# Mutating an antibody Fv against an Amycolatopsis anti-sigma factor antagonist

The surface covered by this antibody Fv was a patch of helices and loops on an anti-sigma factor antagonist from Amycolatopsis, largely nonpolar but with an acidic spot. Nothing here was measured: all structures and binding outcomes were computational predictions.

Target sequence: MPQAFATRWTREGSEVVVTIAGEVDLTTAPRVREAVKDARDSVAPVALTTVILDLSEVEHLDSLGLAVLVETAAECHSAEQALALVCPTPVVTRPLEMTGLDGILTITASLEEAREAARKYLSGKA

Starting Fv: VH: QVQLVQSGAEVKKPGASVKVSCKASGYTFVSPGVNWMRQAPGQGLEWMGWIDIVRDKATYADKFQGRVTFTLDTSISTAYMELSRLRSDDTAVYYCARIDPVPLGFLYWGQGTLVTVSS VL: DVVMTQSPLSLPVTLGQPASISCRSSQSLDQLVPINFLHWYLQKPGQSPQLLIYLVSNRASGVPDRFSGSGSGTDFTLKISRVEAEDVGVYYCMQNVGLPYTFGQGTKLEIK

Here is the predicted structure of the unmutated complex.
């Protein structure tokens, strides 16, 4: 049974984790963008250090979903915030690799690896 | 300020291998990945591939698949490109470069490493 | 592979005059991701390439406002409103929305 599209997010101190499930396409990509914005707005900009997008339950990712990821990365980079993606499945890693976006986006296999990548980013930019 | 400093020029014989280093400073050796390009004398730029620093995973342009290897030593913020079975048409300046999510183009380039392959 | 074709390949220009360089891609750059990943670089004599314009029309930091970029899809243009001596070098367009990343052949700008 296909998983219904859903977004949710949690905040823990200076970190937000946005979880996306189901198909990301023309009709759902705007809702991904909105969820990311809502999560980031839940923390004052000067206090937010880390954004994690958990894509482990994504079942499809089209060109519009890829654009949302690129836009999010640009926003986080400009704000000196770490961004890391949790992408344990080929459903997400394959589109990223075919477009070369895996050379721009921080891709990890788990939430723990995403947190470690974020910590390295934040320590390295000082 | 971010700097990419490459190893010095090399002269090699056909059939040999060369290993070029690219050391990052200013920002640490974090995402995104390190890209490699080359430029034959008097010619244009050619992308060879890149290595993802976080996953330690390389992607190679088809033309170089099987002859090039990208590696990392993150303890010294250094990427390496090794090209094997060198031919005279591998004579080129080799560049490392980095993409960030802004500007999405190559903002930071190494100074280039001339590799000359001659018999 | 996306082929990037520049025109002209040689561009002699009188100081103070405008210059224009065309870059055409063999397929639309905004189809895989709806963002035109098209960038322009200047390689001055004896130097590494340096980013000049990114994402079609945005000037990189420190690039004078006499440089501008435009275009979409398959047709892109770099313009220099008044060429100065420091503008001499080879100009490259590049796409990085699909693998392999590809560069145009280069346009050599010279002062005549």

Numbering runs sequentially along each chain, not by an antibody scheme. Binder residues are marked VH or VL, and unmarked ones belong to the target.

Initially, CDR-H2 formed salt bridges with target E97 and D102, CDR-H3 lay against V70, A73, A74, H77 and I104, and CDR-H1 reached T106 and the C-terminal stretch. The VL loops covered the area around A67, T99 and G100. Each trial changed two residues of the running best, so neither mutation could be judged alone.

## Trial 1: VH G26I + VH V54L

VH G26 had no steady target contact, while VH V54 rested on target T106. The pair was predicted to be a large setback. No reliable binding pose emerged, so contacts could not show which larger side chain was at fault.

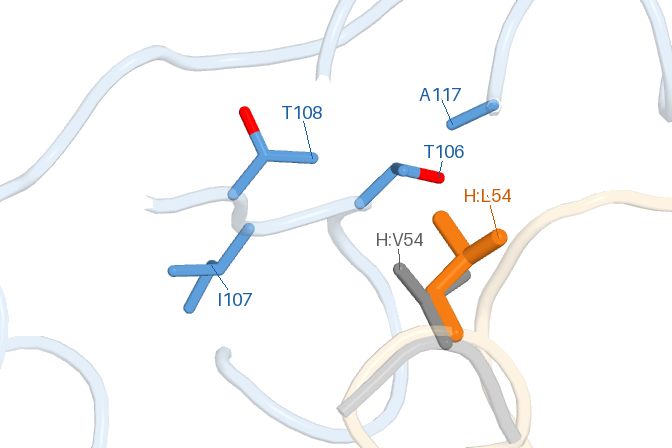
VH V54L overlaid on the earlier pose near target T106, I107, T108 and A117, with the old side chain gray, the new one orange and target residues blue. These views use one predicted model apiece and draw its polar contacts as dashes; the description keeps to bonds found in a majority of the models.

## Trial 2: VH V54L + VH P101R

VH V54 touched target T106, and VH P101, in CDR-H3, sat against A73 and H77. The mutations left the Fv a much weaker predicted binder. Its placement became uncertain. Arginine may have been too long for the proline's site, but VH V54L was again a suspect.

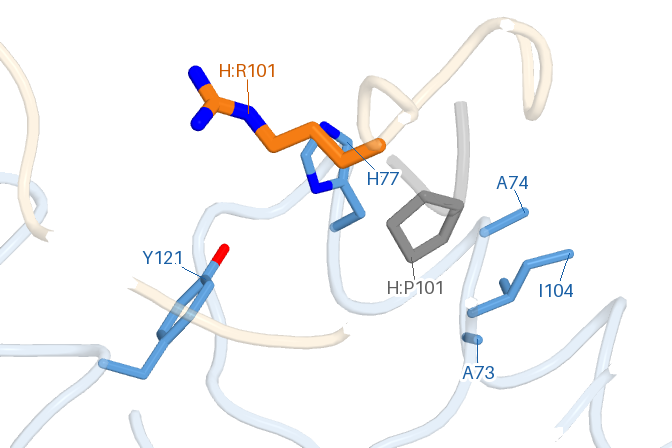
VH P101R overlaid on the earlier pose beside target A73, A74 and H77.

## Trial 3: VH P32L + VH V102S

VH P32 lay on target I104, and VH V102 on A74 and H77. Applied to the running best, the pair strongly disfavored computed binding. The complex could not be modeled with confidence. Losing proline's rigidity or valine's nonpolar surface could each have contributed.

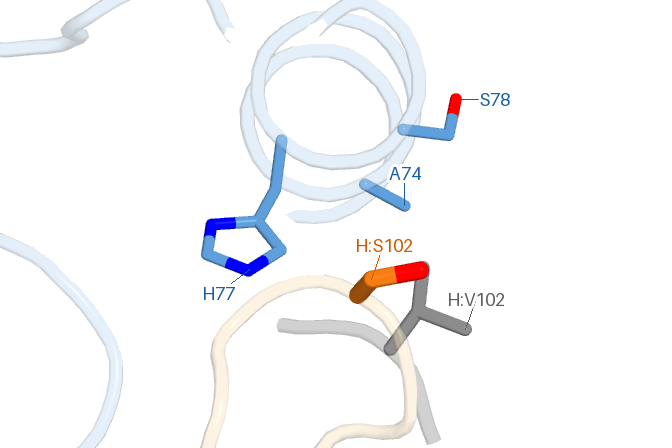
VH V102S with target A74, H77 and S78.

## Trial 4: VH R55S + VL L32I

VH R55 formed salt bridges with target E97 and D102 and leaned on I107, while VL L32 touched T99. Modeling suggested that these mutations greatly loosened binding. No dependable pose remained to inspect, though removing a positive charge from the acidic spot was a plausible cause.

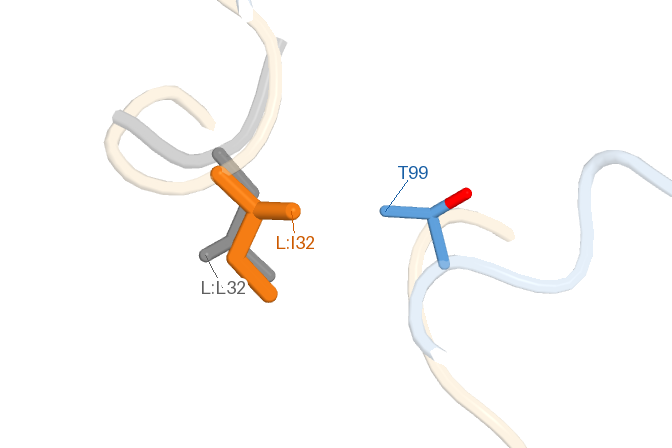
VL L32I beside target T99.

## Trial 5: VH P101K + VL L32G

VH P101 met target A73 and H77, and VL L32 met T99. The computed verdict on this variant was strongly detrimental. Again the pose was unresolved. Lysine put a flexible, charged chain in place of a compact ring, and glycine removed a nonpolar side chain; either might have mattered.

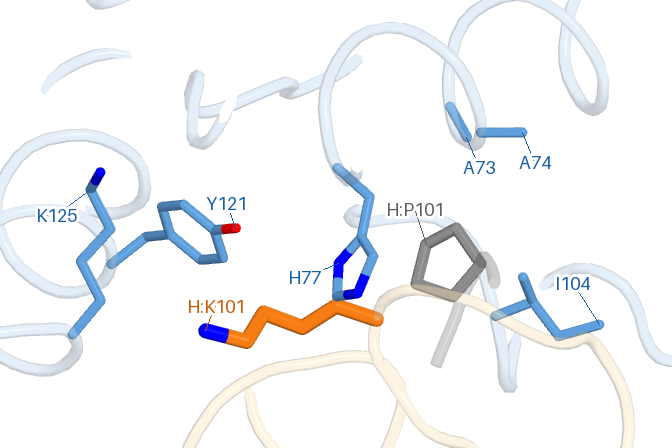
VH P101K overlaid on the earlier pose near target A73, H77 and Y121.

## Trial 6: VH D100N + VH L104G

In CDR-H3, VH D100 contacted target H77, and VH L104 covered V70 and I104. Predicted binding was greatly weakened relative to the running best. The asparagine only grazed H77, the glycine only grazed I104, and VH P101 lost A73. Glycine may have left a gap and slackened the loop, although the lost charge could also have counted.

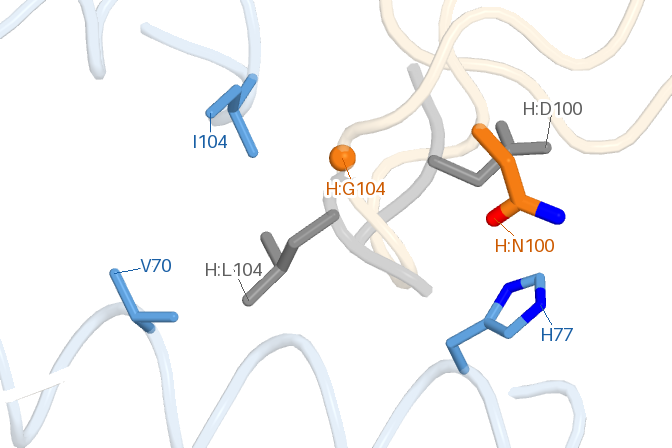
VH D100N + VH L104G with target V70, H77 and I104.

## Trial 7: VH P101V + VL L99V

VH P101 rested on target A73 and H77, and VL L99, in CDR-L3, on G100. The predictions made this a major setback. VH V101 kept the proline's partners, but VL V99 merely brushed E97 through G100. VH V102 also lost A74 and VH L104 lost V70, suggesting that even nonpolar replacements could disturb nearby packing.

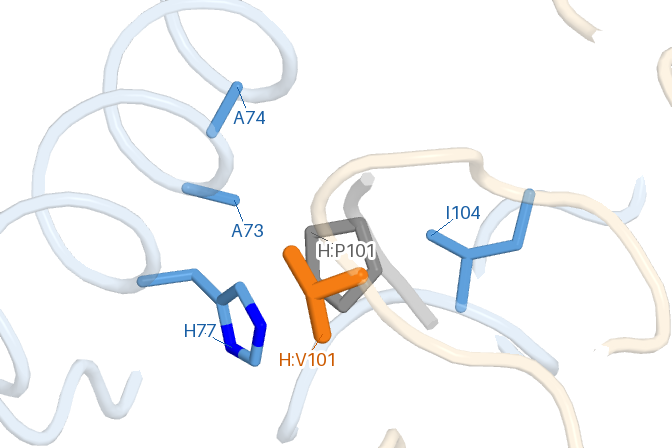
VH P101V with target A73, A74, H77 and I104.

## Trial 8: VH T28R + VH S31H

In CDR-H1, VH T28 touched target G124, and VH S31 hydrogen-bonded to T106. The pair left the Fv a roughly equal predicted binder and was not kept. Arginine stayed on G124, while histidine traded the hydrogen bond for contact with Y121, perhaps an even exchange.

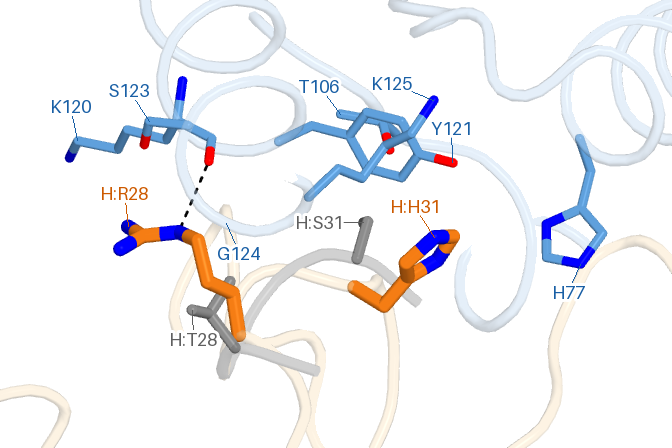
VH T28R + VH S31H near target T106, Y121 and G124.

## Trial 9: VH V54E + VL N96H

VH V54 sat on target T106, while VL N96 hardly reached T99. In the model, these mutations heavily disfavored binding, and no trustworthy pose was found. Together with the leucine variants, this hinted that VH position 54 suited a short side chain.

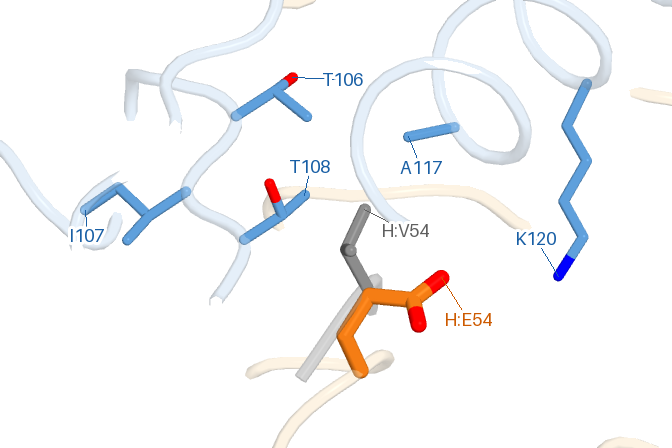
VH V54E near target T106, A117 and K120.

## Trial 10: VH S31A + VL V33I

VH S31 hydrogen-bonded to target T106, and VL V33 nestled among L66, A67 and T99. The modeled complex suggested far looser binding. Isoleucine additionally reached L101, but alanine touched T106 without a hydrogen bond, VH V54 lost T106, and VH L104 lost V70. Unlike histidine earlier, alanine may have offered too little in return for the lost bond.

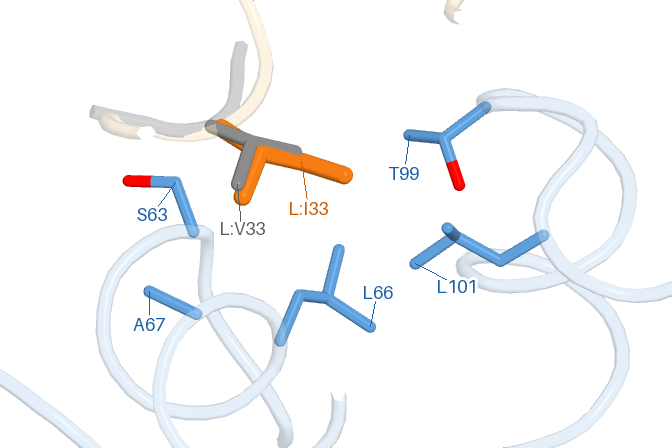
VL V33I among target L66, A67, T99 and L101.

## Trial 11: VH I53E + VL V33I

VH I53, in CDR-H2, made no lasting target contact, whereas VL V33 touched L66, A67 and T99. The computed verdict was beneficial, and this variant became the running best.

Isoleucine again reached target L101, and the glutamate found no steady partner. VH W50 gained G100 and VH D100 hydrogen-bonded to H77, while VH V30 lost Y121 and VL F37 lost L101. The larger VL side chain plausibly suited its nonpolar site, but the contrast with trial 10 showed how much the accompanying mutation mattered.

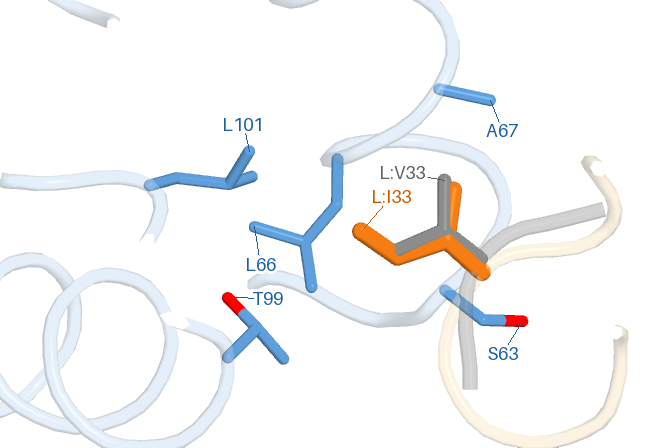
VL V33I with target S63, L66, A67, T99 and L101.

## Trial 12: VH T28Y + VH P103H

VH T28 now only skimmed target G124, and VH P103 had no steady partner. Predicted binding improved relative to the running best, and both mutations were carried forward. Tyrosine still only skimmed G124, and histidine made no stable contact, so their own contacts did not explain the gain. A new hydrogen bond from VH S31 to the target I104 backbone hinted at a loop adjustment.

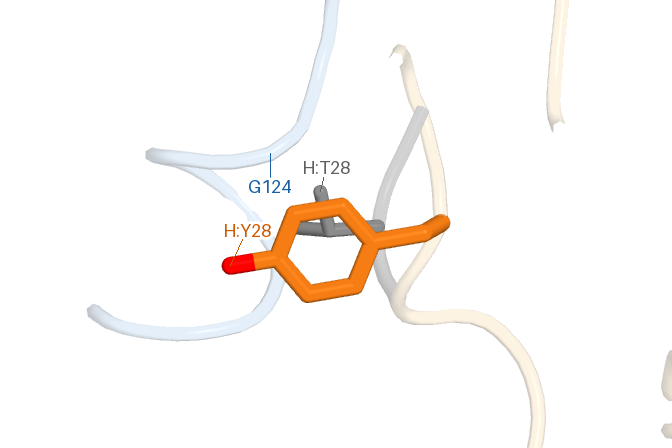
VH T28Y beside target G124.

## Trial 13: VH Y28F + VH R55K

VH Y28 lightly touched target G124, while VH R55 paired with E97 and D102 and lay against I107. The combination was predicted to be a severe setback. Phenylalanine behaved like tyrosine, but lysine lost the salt bridges and scarcely reached arginine's partners. Positive charge alone seemed insufficient: arginine's longer reach and broad guanidinium group probably let it span the acidic spot.

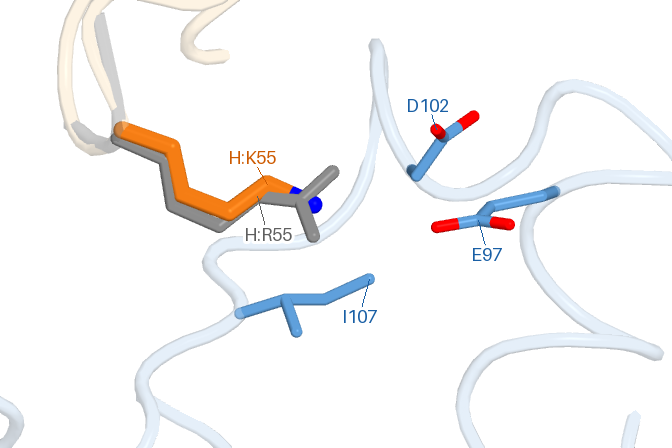
VH R55K with target E97, D102 and I107.

## Trial 14: VH P32D + VL L32Y

VH P32 by now lay along target G103, I104 and L105, and VL L32 on T99. The pair left the Fv a far weaker binder in the model. Aspartate kept only a faint touch on G103, and tyrosine left T99 to graze S63. VH S31 lost its bond to I104, and VH W50 lost G100. A charge probably suited this nonpolar stretch poorly, and tyrosine may have been too bulky.

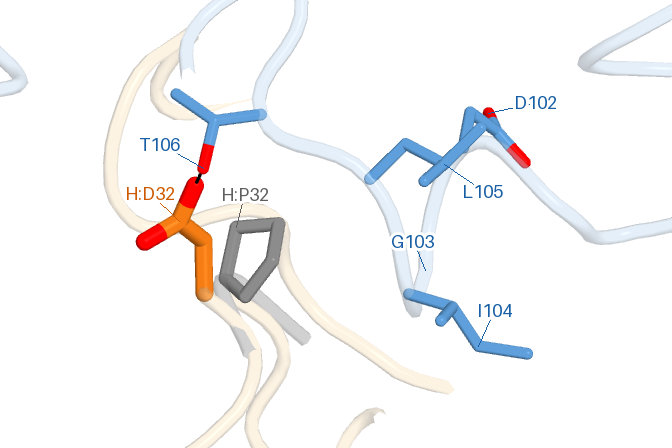
VH P32D along target D102 through T106.

## Trial 15: VH G33A + VH L104T

VH G33 shared a backbone hydrogen bond with target G103, and VH L104 touched I104. Applied to the running best, the pair favored predicted binding and was kept.

Alanine now rested against G103, and threonine held the I104 contact that glycine had nearly lost in trial 6. VH P32 left G103 through L105, but VH Y27 gained L122, and VH Y28 gained K120 and a backbone hydrogen bond with S123. Alanine's methyl group may have shifted CDR-H1 toward the target's C-terminal stretch, though its effect was not isolated.

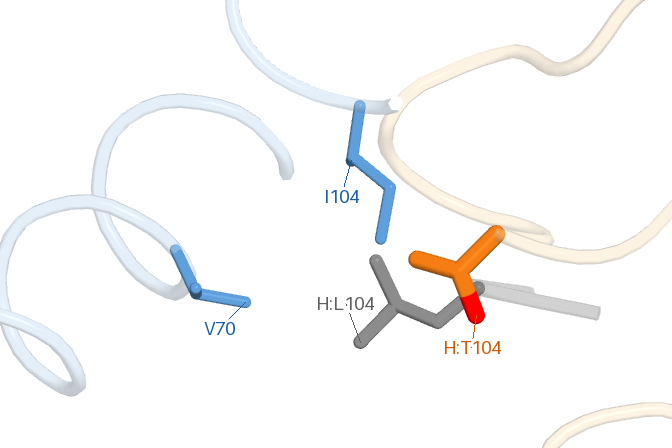
VH L104T with target V70 and I104.

## Trial 16: VH P101M + VH V102A

VH P101 contacted target A73 and H77, and VH V102 contacted A74 and H77. The modeled complex suggested looser binding than the running best. Methionine kept only A73, and alanine only H77. VH D100 gained a hydrogen bond to H77, but the recent CDR-H1 contacts with K120, L122 and S123 disappeared. Proline and valine apparently fitted this helix face better.

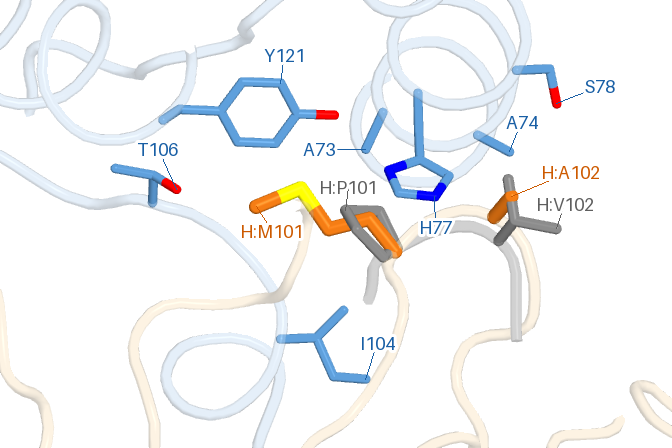
VH P101M + VH V102A against target A73, A74 and H77.

## Trial 17: VH G26R + VH P32G

VH G26 brushed target S123 and G124, and VH P32 now rested on T106. Computed binding was weakened relative to the running best. Neither new residue held a steady contact. VH F29 gained K125 and VH D100 hydrogen-bonded to H77, but VH Y27 lost L122 and K125, and VH Y28 lost its bond to S123. Moving a glycine from one position to another may have changed the shape CDR-H1 preferred.

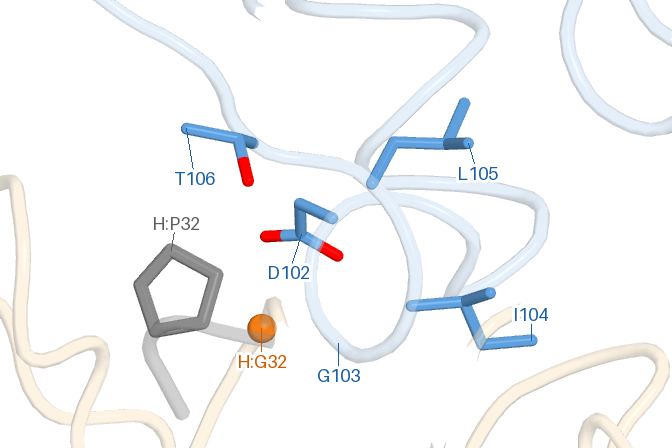
VH P32G near target G103, I104 and T106.

## The resulting design

The overall best came from trial 15 and was predicted to bind far better than the start. It carried VH T28Y + VH G33A + VH I53E + VH P103H + VH L104T + VL V33I.

Final Fv: VH: QVQLVQSGAEVKKPGASVKVSCKASGYYFVSPAVNWMRQAPGQGLEWMGWIDEVRDKATYADKFQGRVTFTLDTSISTAYMELSRLRSDDTAVYYCARIDPVHTGFLYWGQGTLVTVSS VL: DVVMTQSPLSLPVTLGQPASISCRSSQSLDQLIPINFLHWYLQKPGQSPQLLIYLVSNRASGVPDRFSGSGSGTDFTLKISRVEAEDVGVYYCMQNVGLPYTFGQGTKLEIK

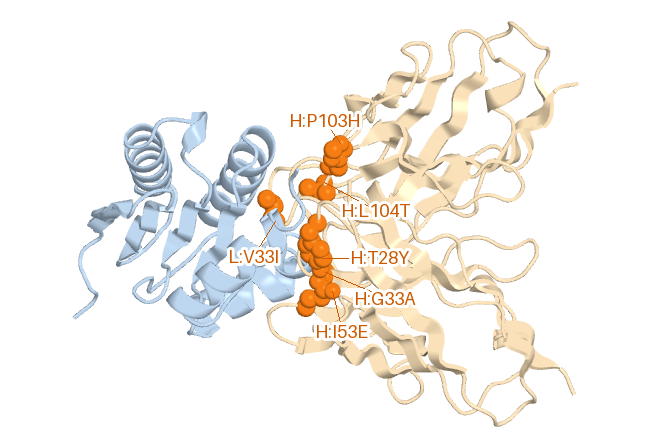
The whole final complex, with the target pale blue, the binder pale orange and side chains that differ from the start as orange spheres.

## What this target wanted from a binder

At the acidic spot, the predictions favored arginine at VH 55, bridging target E97 and D102, supported by VH K57 on E97 and VH W50 on D102 and G103. Against target A73, A74 and H77 they favored compact, nonpolar VH P101 and VH V102, with VH D100 alongside. Target I104 was served by leucine or threonine at VH 104.

The nonpolar area around target A67, V70, T99 and L101 suited hydrophobic VL I33, VL P34, VL I35 and VL F37. In the best model, aromatic VH Y27, VH Y28 and VH F29 lined target K120 through K125, reinforced by backbone hydrogen bonds. Small VH S31, VH P32 and VH A33 met I104, T106 and G103, respectively.

The predictions argued against serine or lysine at VH 55, glycine at VH 104, longer side chains at VH 54, smaller ones at VH 102, and replacing VH G26, VH P32, VH P101 or VL L32, although each warning came from paired mutations. Overall, they favored preserving the salt bridges and contacting prolines, making modest size changes within the interface, and keeping bolder substitutions to positions with little direct contact.